# Shaping an antibody Fv against an MPN domain

A binder at this site must cover hydrophobic side chains while accommodating the charged and polar groups among them, since burying a charge without a partner is costly. The surface consists of helices and a short terminal loop in an MPN domain-containing protein from unclassified Theionarchaea. None of these binders has been made or assayed, and all structures and outcomes are computed.

Target sequence: MFLNQEQFRVILLDSKKRLIRTCIVSIGSLNAATVHPRDVYRPAITYGAASLILVHNHPSGDPTPSDQDILLAQQLYMCGSILDITVSDHAIIGTEGFVCLKEQELI

Starting Fv: VH: QVQLVQSGAEVKKPGASVKVSCKASGYFFLIPIIHWVRQAPGQGLEWIGKINTIDGEPHFNQKFEDRATLTVDRSTSTVYMELSSLRSEDTAVYYCAKVGSPYSYYWGQGTTVTVSS VL: DIQMTQSPSSLSASVGDRVTITCRTSGNIGKYFAWYQQKPGKAPKLLIYNATNLADAVPSRFSGSGSGTDYTLTISSLQPEDFATYYCQHTYGSESTFGGGTKVEIK

This is the structural model for those sequences.
């Protein structure tokens, strides 16, 4: 029940794409100041993730990415490329649908 | 707005190579995916390939895989498409483009490459 | 890869006519489908993205419909500036394909 606040989550996957765990990284307004790469990649390294999926919701119910969402997703995607911990996708969850940023070529 | 500006027209002989540049400028410092498309005179659009500008990963139409090279220079926000072993059939206008955005889509102005003996 | 069959290859119509162009795919590509307009000597211009959404600054006489494997571009009342060649494209997966094009000639 998180439709009233933005939440940013990381889904950690092993080398066979099996779920290791899901971590909540931030609750509240999302931007580069509230979602830091180290808070995403510390658990990924700690639990030995081979890849990860990023997920956050929009309380408005509209999954359309903002410019800030795109910038944040690109920063996190680049960090994964450097660390060889692949960001498989970044999903933005709305009330009736979702947008996958990698499928939309925004990352 | 993102703007894609391509290098100028080229005239080449069969067997040579051509390298076309596509410089990105505008609102975003990174454009993650750049596509390359060509159009021969009187013909339709033909997809050559794409490159992820963040990690440099290219994907190609199988037809071009042995002859095409895609690279990125992030310090100058420039993507390059090189086509080797040119033939007269490679005479075309070559475009770079940003594809897959649900809100915007931009093409470069095109680069005419003419291959003649 | 997914094949694209665009029809007709050409058509002639009068100003004010309703024009319909179709594109069929060999596999289900969902929303990863676009329509483009190209005038002689110019780069292609996006008309429709995500199969049905009108791109910025595109007149409302243009519309896209379809899903799965059958997609349609409609011009409800053809104007003199709509003389052009129209292309469909998919961007599903790691490769992309264009349809063969439809040249619209105004009588």
């Amino acid at each position: 029940m998180f439709l009233n606040q933005e939440q940013f989550r990381v889904i950690l996957l092993d080398s066979k794409k099996r779920l290791i765990r899901t971590c909540i990284v931030s609750i509240g307004s999302l931007n580069a100041a509230t979602v830091h790469p180290r808070d995403v990649y510390r658990p990924a390294i700690t639990y030995g993730a081979a890849s990860l999926i990023l997920v956050h919701n929009h309380p408005s119910g509209d999954p359309t990415p903002s410019d800030q969402d795109i910038l944040l997703a690109q920063q996190l995607y680049m960090c994964g490329s450097i660390l060889d911990i692949t960001v498989s996708d970044h999903a933005i969850i709305g009330t009736e649908g979702f947008v996958c940023l990698k499928e939309q070529e925004l990352i | 707005q993102v703007q894609l500006v391509q290098s100028g027209a080229e005239v080449k002989k069969p067997g040579a190579s051509v390298k076309v540049s596509c410089k990105a400028s505008g609102y975003f410092f990174l454009i993650p995916i750049i596509h390359w498309v060509r159009q021969a005179p009187g013909q339709g659009l033909e997809w050559i390939g794409k490159i992820n500008t963040i990690d440099g990963e290219p994907h190609f139409n199988q037809k071009f895989e042995d002859r095409a090279t895609l690279t990125v220079d992030r310090s100058t926000s420039t993507v390059y498409m090189e086509l080797s072993s040119l033939r007269s059939e490679d005479t075309a206008v070559y475009y770079c483009a940003k594809v897959g955005s649900p809100y915007s889509y931009y093409w470069g102005q095109g680069t005419t490459v003419t291959v003649s003996s | 890869d997914i094949q694209m069959t665009q029809s007709p290859s050409s058509l002639s119509a009068s100003v004010g006519d309703r024009v319909t162009i179709t594109c069929r795919t060999s596999g289900n590509i969902g929303k990863y489908f676009a329509w483009y307009q190209q005038k002689p000597g110019k780069a292609p211009k996006l008309l429709i993205y995500n199969a049905t959404n009108l791109a910025d600054a595109v007149p409302s006489r243009f519309s896209g419909s379809g899903s799965g494997t059958d997609y349609t571009l409609t011009i409800s009342s053809l104007q003199p500036e709509d003389f052009a060649t129209y292309y469909c494209q998919h961007t599903y997966g790691s490769e992309s394909t264009f349809g063969g094009g439809t040249k619209v000639e105004i009588k």

The prefixes H: and L: mark the antibody's heavy and light chains, each numbered sequentially, and unprefixed residues belong to the target. Each round is compared with the parent sequence, the best design so far.

## Round 1: H:p.Ser101Gly

H:Ser101, in CDR-H3, grazes Gln104. Predicted binding improves with glycine, and this variant becomes the parent sequence. Glycine makes no steady contact, but H:Pro102 now packs against Gln104 and H:Tyr103 against Leu106. Added backbone freedom may let these neighbours settle.

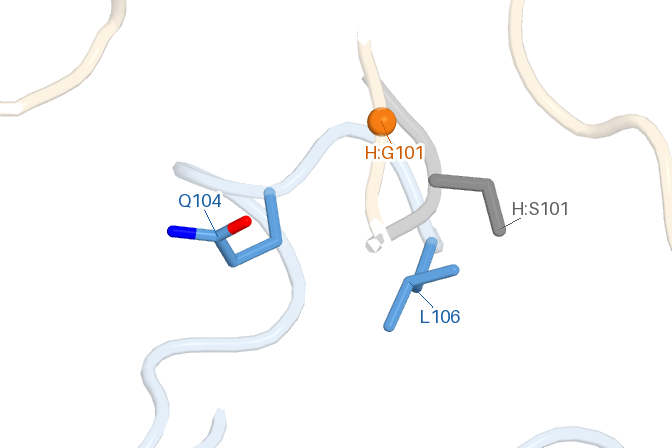
H:p.Ser101Gly near Gln104 and Leu106, with the old side chain gray, the new one orange and target residues blue. Here and below, any dashes link polar atoms that lie close in one sampled model; the text counts only contacts that most of the models share.

## Round 2: H:p.His35Tyr/H:p.Lys50Val/L:p.Thr91Arg

All three original residues meet Glu105: H:His35 through a hydrogen bond, H:Lys50 through a salt bridge and L:Thr91 only glancingly. The modelled consequence is greatly weakened binding, so the mutations are dropped. No reliable pose emerges. Replacing two partners of the carboxylate is a plausible cause, although the three effects cannot be separated here.

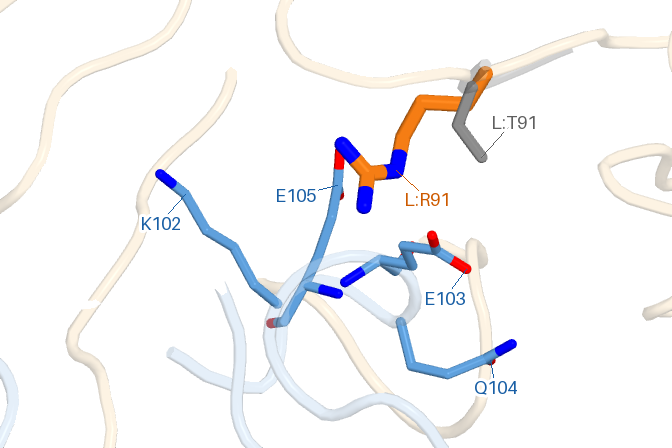
L:p.Thr91Arg near Glu103, Gln104 and Glu105, overlaid on the earlier pose.

## Round 3: H:p.Ile33Tyr

H:Ile33, in CDR-H1, rests against Glu105. The mutation is predicted to reduce affinity and is set aside. Its binding geometry is uncertain, and the larger ring may be hard to accommodate in this parent sequence.

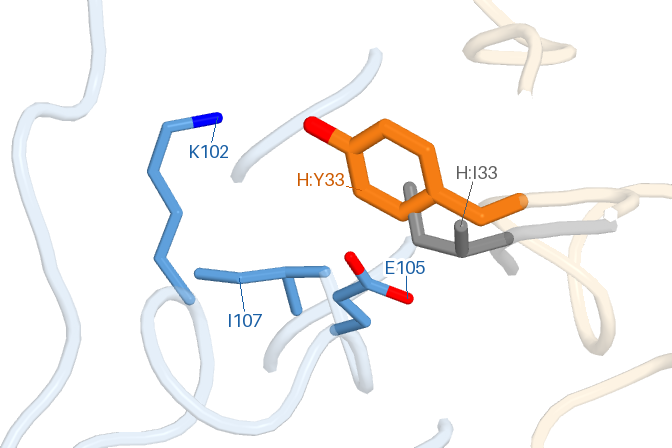
H:p.Ile33Tyr near Lys102, Glu105 and Ile107.

## Round 4: H:p.Pro32Val

H:Pro32 packs against Leu106 and Ile107. Computed binding deteriorates with valine, so proline stays. Valine retains both contacts and adds Gln74, so its contacts do not explain the decline. Proline's ring may help by restraining CDR-H1.

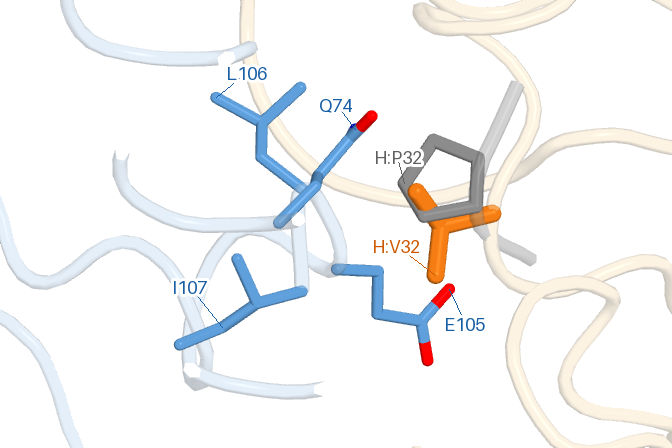
H:p.Pro32Val near Gln74, Leu106 and Ile107.

## Round 5: H:p.His35Tyr

H:His35 hydrogen-bonds to Glu105. Replacing it alone greatly weakens predicted binding, and the parent sequence stands. No dependable pose is found. Tyrosine can donate a hydrogen bond but probably reaches too far, and this mutation could by itself account for round 2.

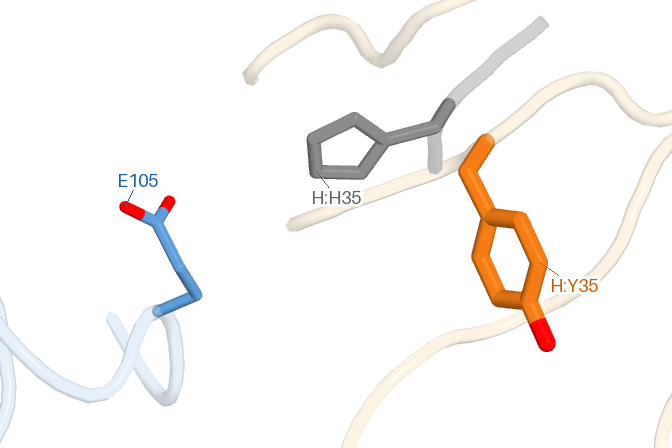
H:p.His35Tyr beside Glu105.

## Round 6: H:p.Asp55Gly

H:Asp55, in CDR-H2, hydrogen-bonds to Tyr77. Glycine is affinity-reducing in the model and is discarded. It only brushes Ser81, and probably suffers from having no side chain to accept a bond from the tyrosine hydroxyl.

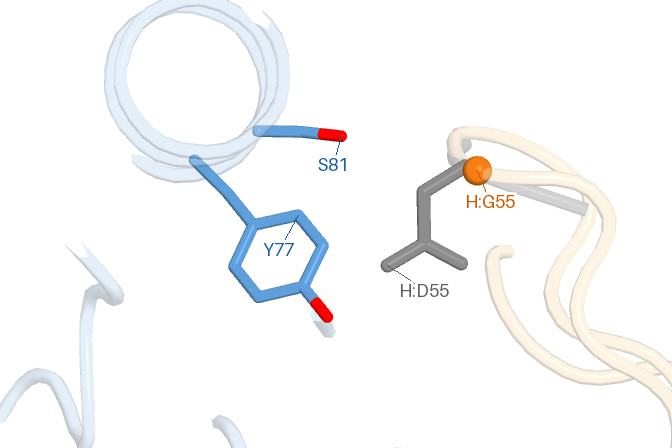
H:p.Asp55Gly near Tyr77 and Ser81.

## Round 7: H:p.Asp55Asn

The same partner of Tyr77 now becomes a neutral amide. Binding is expected to deteriorate, and aspartate remains. The complex cannot be placed with confidence. Because asparagine is similar in size, the result suggests that the charged carboxylate is the better acceptor here.

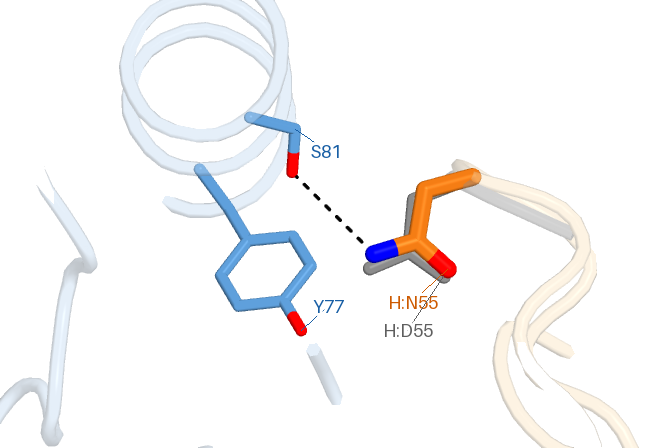
H:p.Asp55Asn near Tyr77 and Ser81.

## Round 8: H:p.Ile31Met

H:Ile31, in CDR-H1, has no persistent target contact. The predicted consequence of methionine is strengthened binding, and it joins the parent sequence. It makes no steady contact either, while H:Tyr103 loses its packing against Thr64. The contacts leave the gain unexplained.

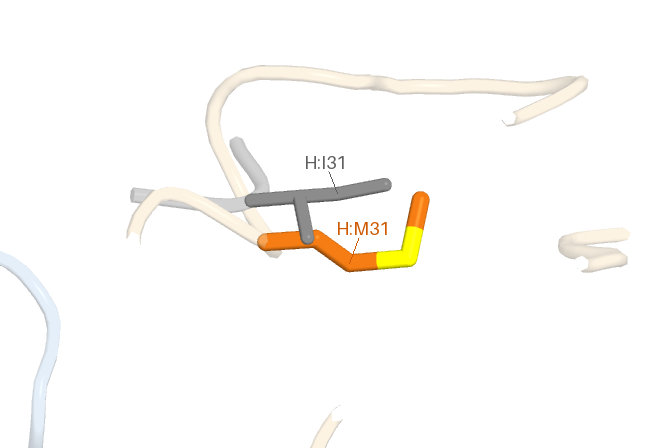
H:p.Ile31Met, with no target residue close enough to draw.

## Round 9: H:p.Phe28Asn

H:Phe28 also lacks a steady contact. Asparagine is computed to enhance affinity and is carried forward. It gains no partner, while H:Ile54 loses contact with Ile107 and L:Tyr32 loses its hydrogen bond to Glu103. Any benefit is presumably indirect, perhaps through the conformation of CDR-H1.

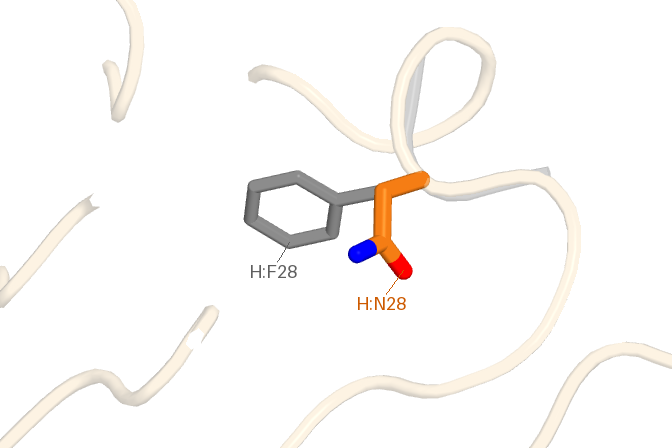
H:p.Phe28Asn, with no target residue within drawing range.

## Round 10: H:p.Asn52Asp

H:Asn52, in CDR-H2, packs against Tyr77 and hydrogen-bonds to it. Modelled binding deteriorates sharply, and the mutation is rejected. No credible pose results. Aspartate removes a hydrogen-bond donor and adds a negative charge near H:Asp55, either of which could unsettle the loop.

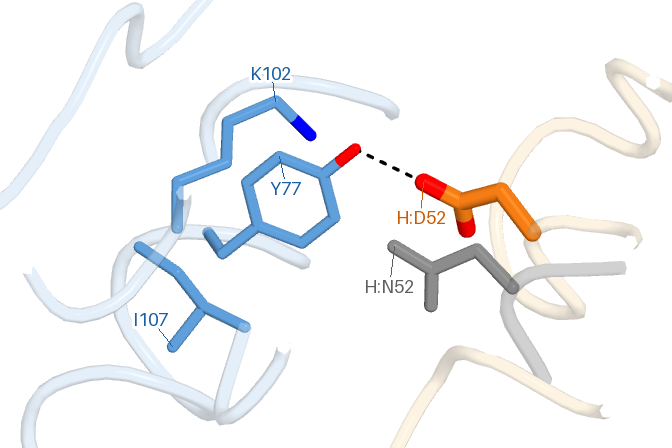
H:p.Asn52Asp near Tyr77, Lys102 and Ile107.

## Round 11: H:p.Ile54Gly

H:Ile54 lies against Gln74, Tyr77 and Met78 on one helix face. The expected consequence is much weaker binding, so isoleucine is retained. The variant has no well-defined pose, probably because glycine leaves this largely hydrophobic patch uncovered.

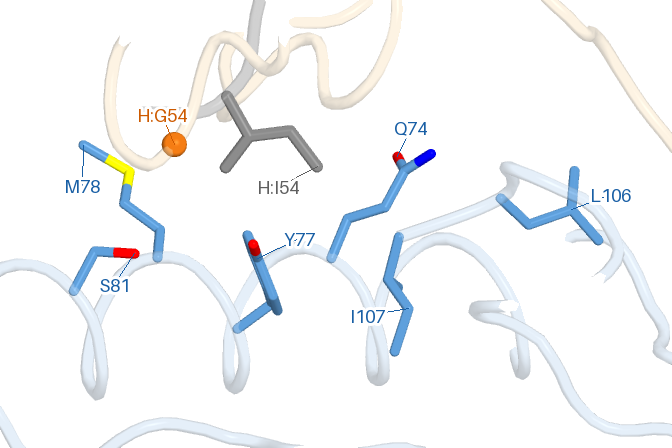
H:p.Ile54Gly facing Gln74, Tyr77 and Met78.

## Round 12: H:p.Ile33Leu/H:p.Gly100Asn/H:p.Gly101Leu

H:Ile33 packs against Glu105, while H:Gly100 and H:Gly101 skim Glu105 and Gln104, respectively. The combination is predicted to be strongly affinity-reducing and is abandoned. Its placement is unresolved. Side chains on both glycines could crowd CDR-H3, but no single mutation can be blamed.

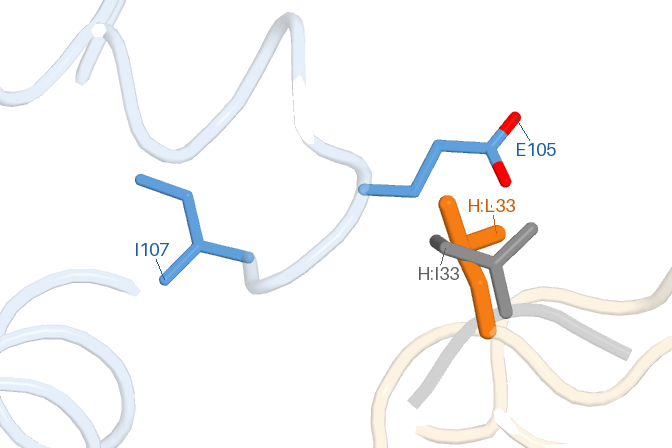
H:p.Ile33Leu near Glu105 and Ile107.

## Round 13: H:p.Ile33Tyr/H:p.Ile34Met/H:p.Ile54Leu

H:Ile33 contacts Glu105, H:Ile34 has no steady partner, and H:Ile54 covers Gln74, Tyr77 and Met78. Predicted binding improves, and all three mutations enter the parent sequence.

H:Tyr33 packs against Glu105 and Ile107 and hydrogen-bonds to the Ile107 backbone. H:Leu54 keeps the helix contacts, and H:Met34 makes no lasting contact. Elsewhere, H:Pro32 gains Glu105 and H:Pro102 gains Leu106, while H:Phe29 loses Asp67. The new hydrogen bond may help, yet tyrosine alone fared worse in round 3. Its value may depend on the accompanying mutations or those adopted in between, so credit goes to the set.

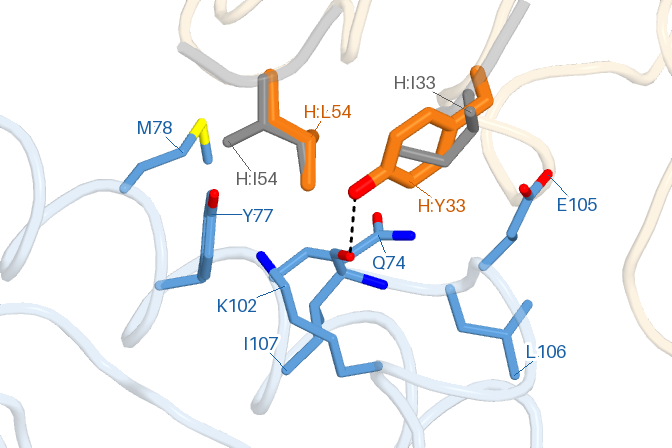
H:p.Ile33Tyr/H:p.Ile54Leu with Gln74, Tyr77, Met78, Glu105 and Ile107.

## Round 14: H:p.Asp55Glu

H:Asp55 both packs against and hydrogen-bonds to Tyr77. Lengthening it greatly weakens computed binding, and the parent sequence is unchanged. No trustworthy pose is obtained. Taken with the glycine and asparagine results, this suggests that both charge and reach matter.

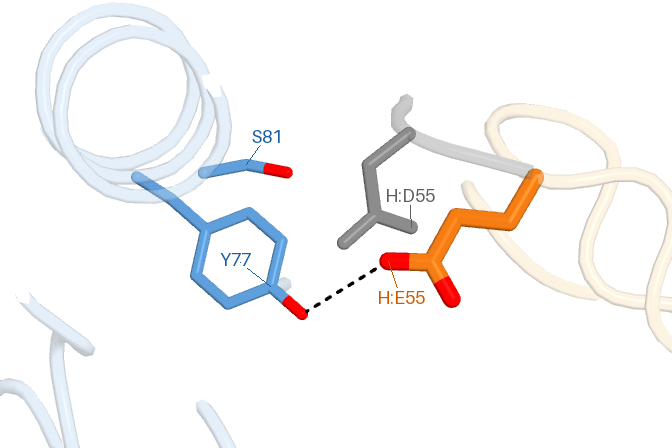
H:p.Asp55Glu near Tyr77 and Ser81.

## Round 15: H:p.Pro32Gly

H:Pro32 now sits against Glu105 and Leu106. Glycine is modelled as strongly affinity-reducing and is not kept. The pose shifts, leaving it in only faint contact with Glu105 and Ile107. H:Leu30 trades Ile70 for Met78, and H:Met31 reaches Gln74 and Tyr77, but H:Phe29 leaves Leu71 and H:Tyr33 loses its backbone hydrogen bond. As with valine, the loop probably loses the restraint that proline provides.

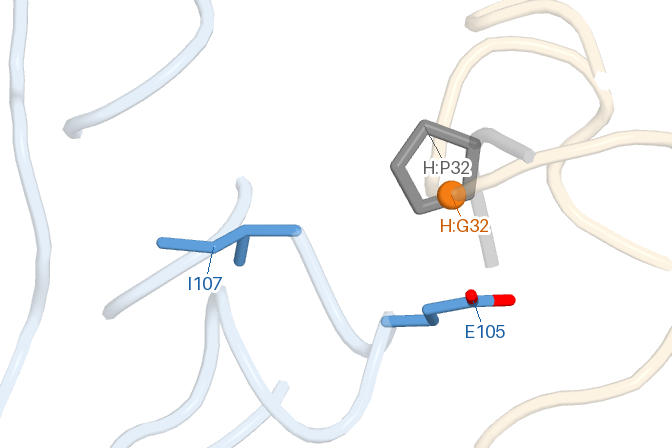
H:p.Pro32Gly near Glu105 and Ile107, with the old binder overlaid on the new pose.

## Round 16: H:p.Asn52Asp

In the current parent sequence, H:Asn52 makes only marginal contact with Tyr77 and Ile107. Predicted binding deteriorates steeply with aspartate, so asparagine stays. The pose is again uncertain. With little direct contact to lose, the added charge or disturbed bonding within the loop seems the likelier cause.

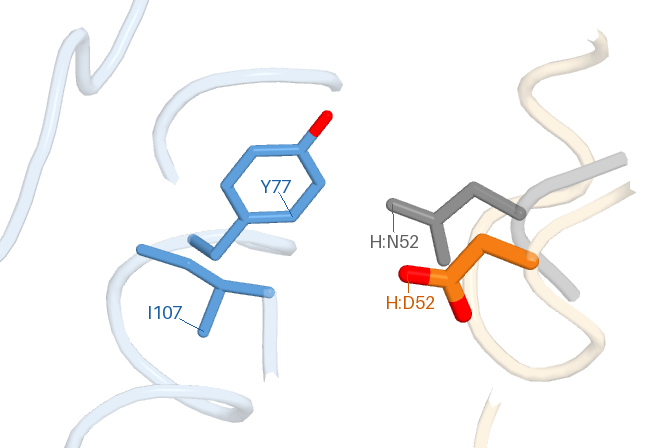
H:p.Asn52Asp near Tyr77 and Ile107, overlaid on the earlier pose.

## Round 17: H:p.Pro32Gln/H:p.Leu54Tyr/H:p.Tyr103Phe

H:Pro32 contacts Glu105 and Leu106, H:Leu54 covers Gln74, Tyr77 and Met78, and H:Tyr103 rests on Leu106. The computed consequence is severely weakened binding, and the set is discarded. No convincing pose is found. Losing proline fits the earlier declines at that position, although the other mutations may contribute.

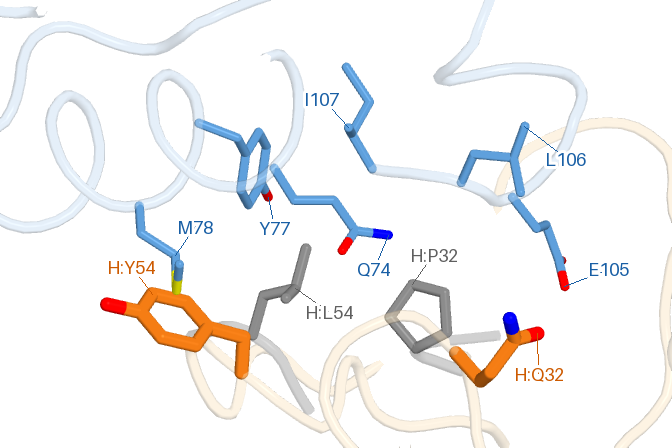
H:p.Pro32Gln/H:p.Leu54Tyr near Tyr77, Met78, Glu105 and Leu106, overlaid on the earlier pose.

## The resulting design

The best design comes from round 13 and carries H:p.Phe28Asn/H:p.Ile31Met/H:p.Ile33Tyr/H:p.Ile34Met/H:p.Ile54Leu/H:p.Ser101Gly. It is predicted to bind far better than the starting Fv, with a confidently modelled interface.

Final Fv: VH: QVQLVQSGAEVKKPGASVKVSCKASGYNFLMPYMHWVRQAPGQGLEWIGKINTLDGEPHFNQKFEDRATLTVDRSTSTVYMELSSLRSEDTAVYYCAKVGGPYSYYWGQGTTVTVSS VL: DIQMTQSPSSLSASVGDRVTITCRTSGNIGKYFAWYQQKPGKAPKLLIYNATNLADAVPSRFSGSGSGTDYTLTISSLQPEDFATYYCQHTYGSESTFGGGTKVEIK

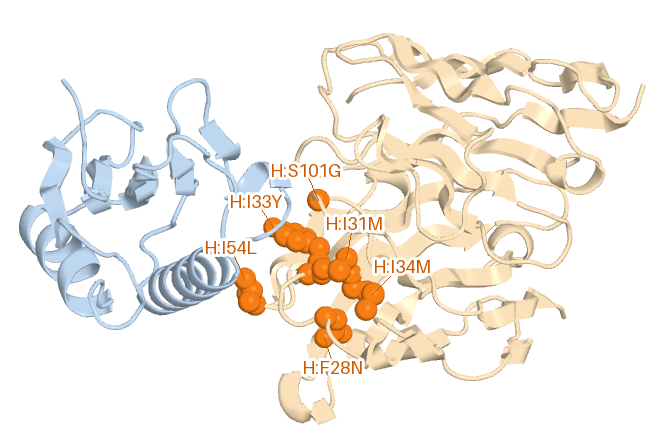
The final complex, with the target pale blue, the binder pale orange and side chains that differ from the start as orange spheres.

## What this target asks of a binder

At the target's terminal loop, the predictions favor a hydrogen-bond donor and a positive charge for Glu105, supplied by H:His35 and H:Lys50. Rings cover the adjoining residues: H:Pro32, H:Pro102 and H:Tyr103 meet Leu106, while H:Tyr33, in its final context, reaches Ile107. L:Tyr32 hydrogen-bonds to nearby Glu103.

Along the helix, they favor isoleucine or leucine at H:54 over Gln74, Tyr77 and Met78, and a short carboxylate at H:55 for Tyr77, which also bonds to H:Glu57. H:Phe29 and H:Leu30 add hydrophobic cover around Ile70 and Leu71. Glycine at H:101, methionine at H:31 and asparagine at H:28 appear to help indirectly.

The predictions disfavor replacing H:Pro32 or H:Asp55, and putting tyrosine at H:35, aspartate at H:52 or glycine at H:54.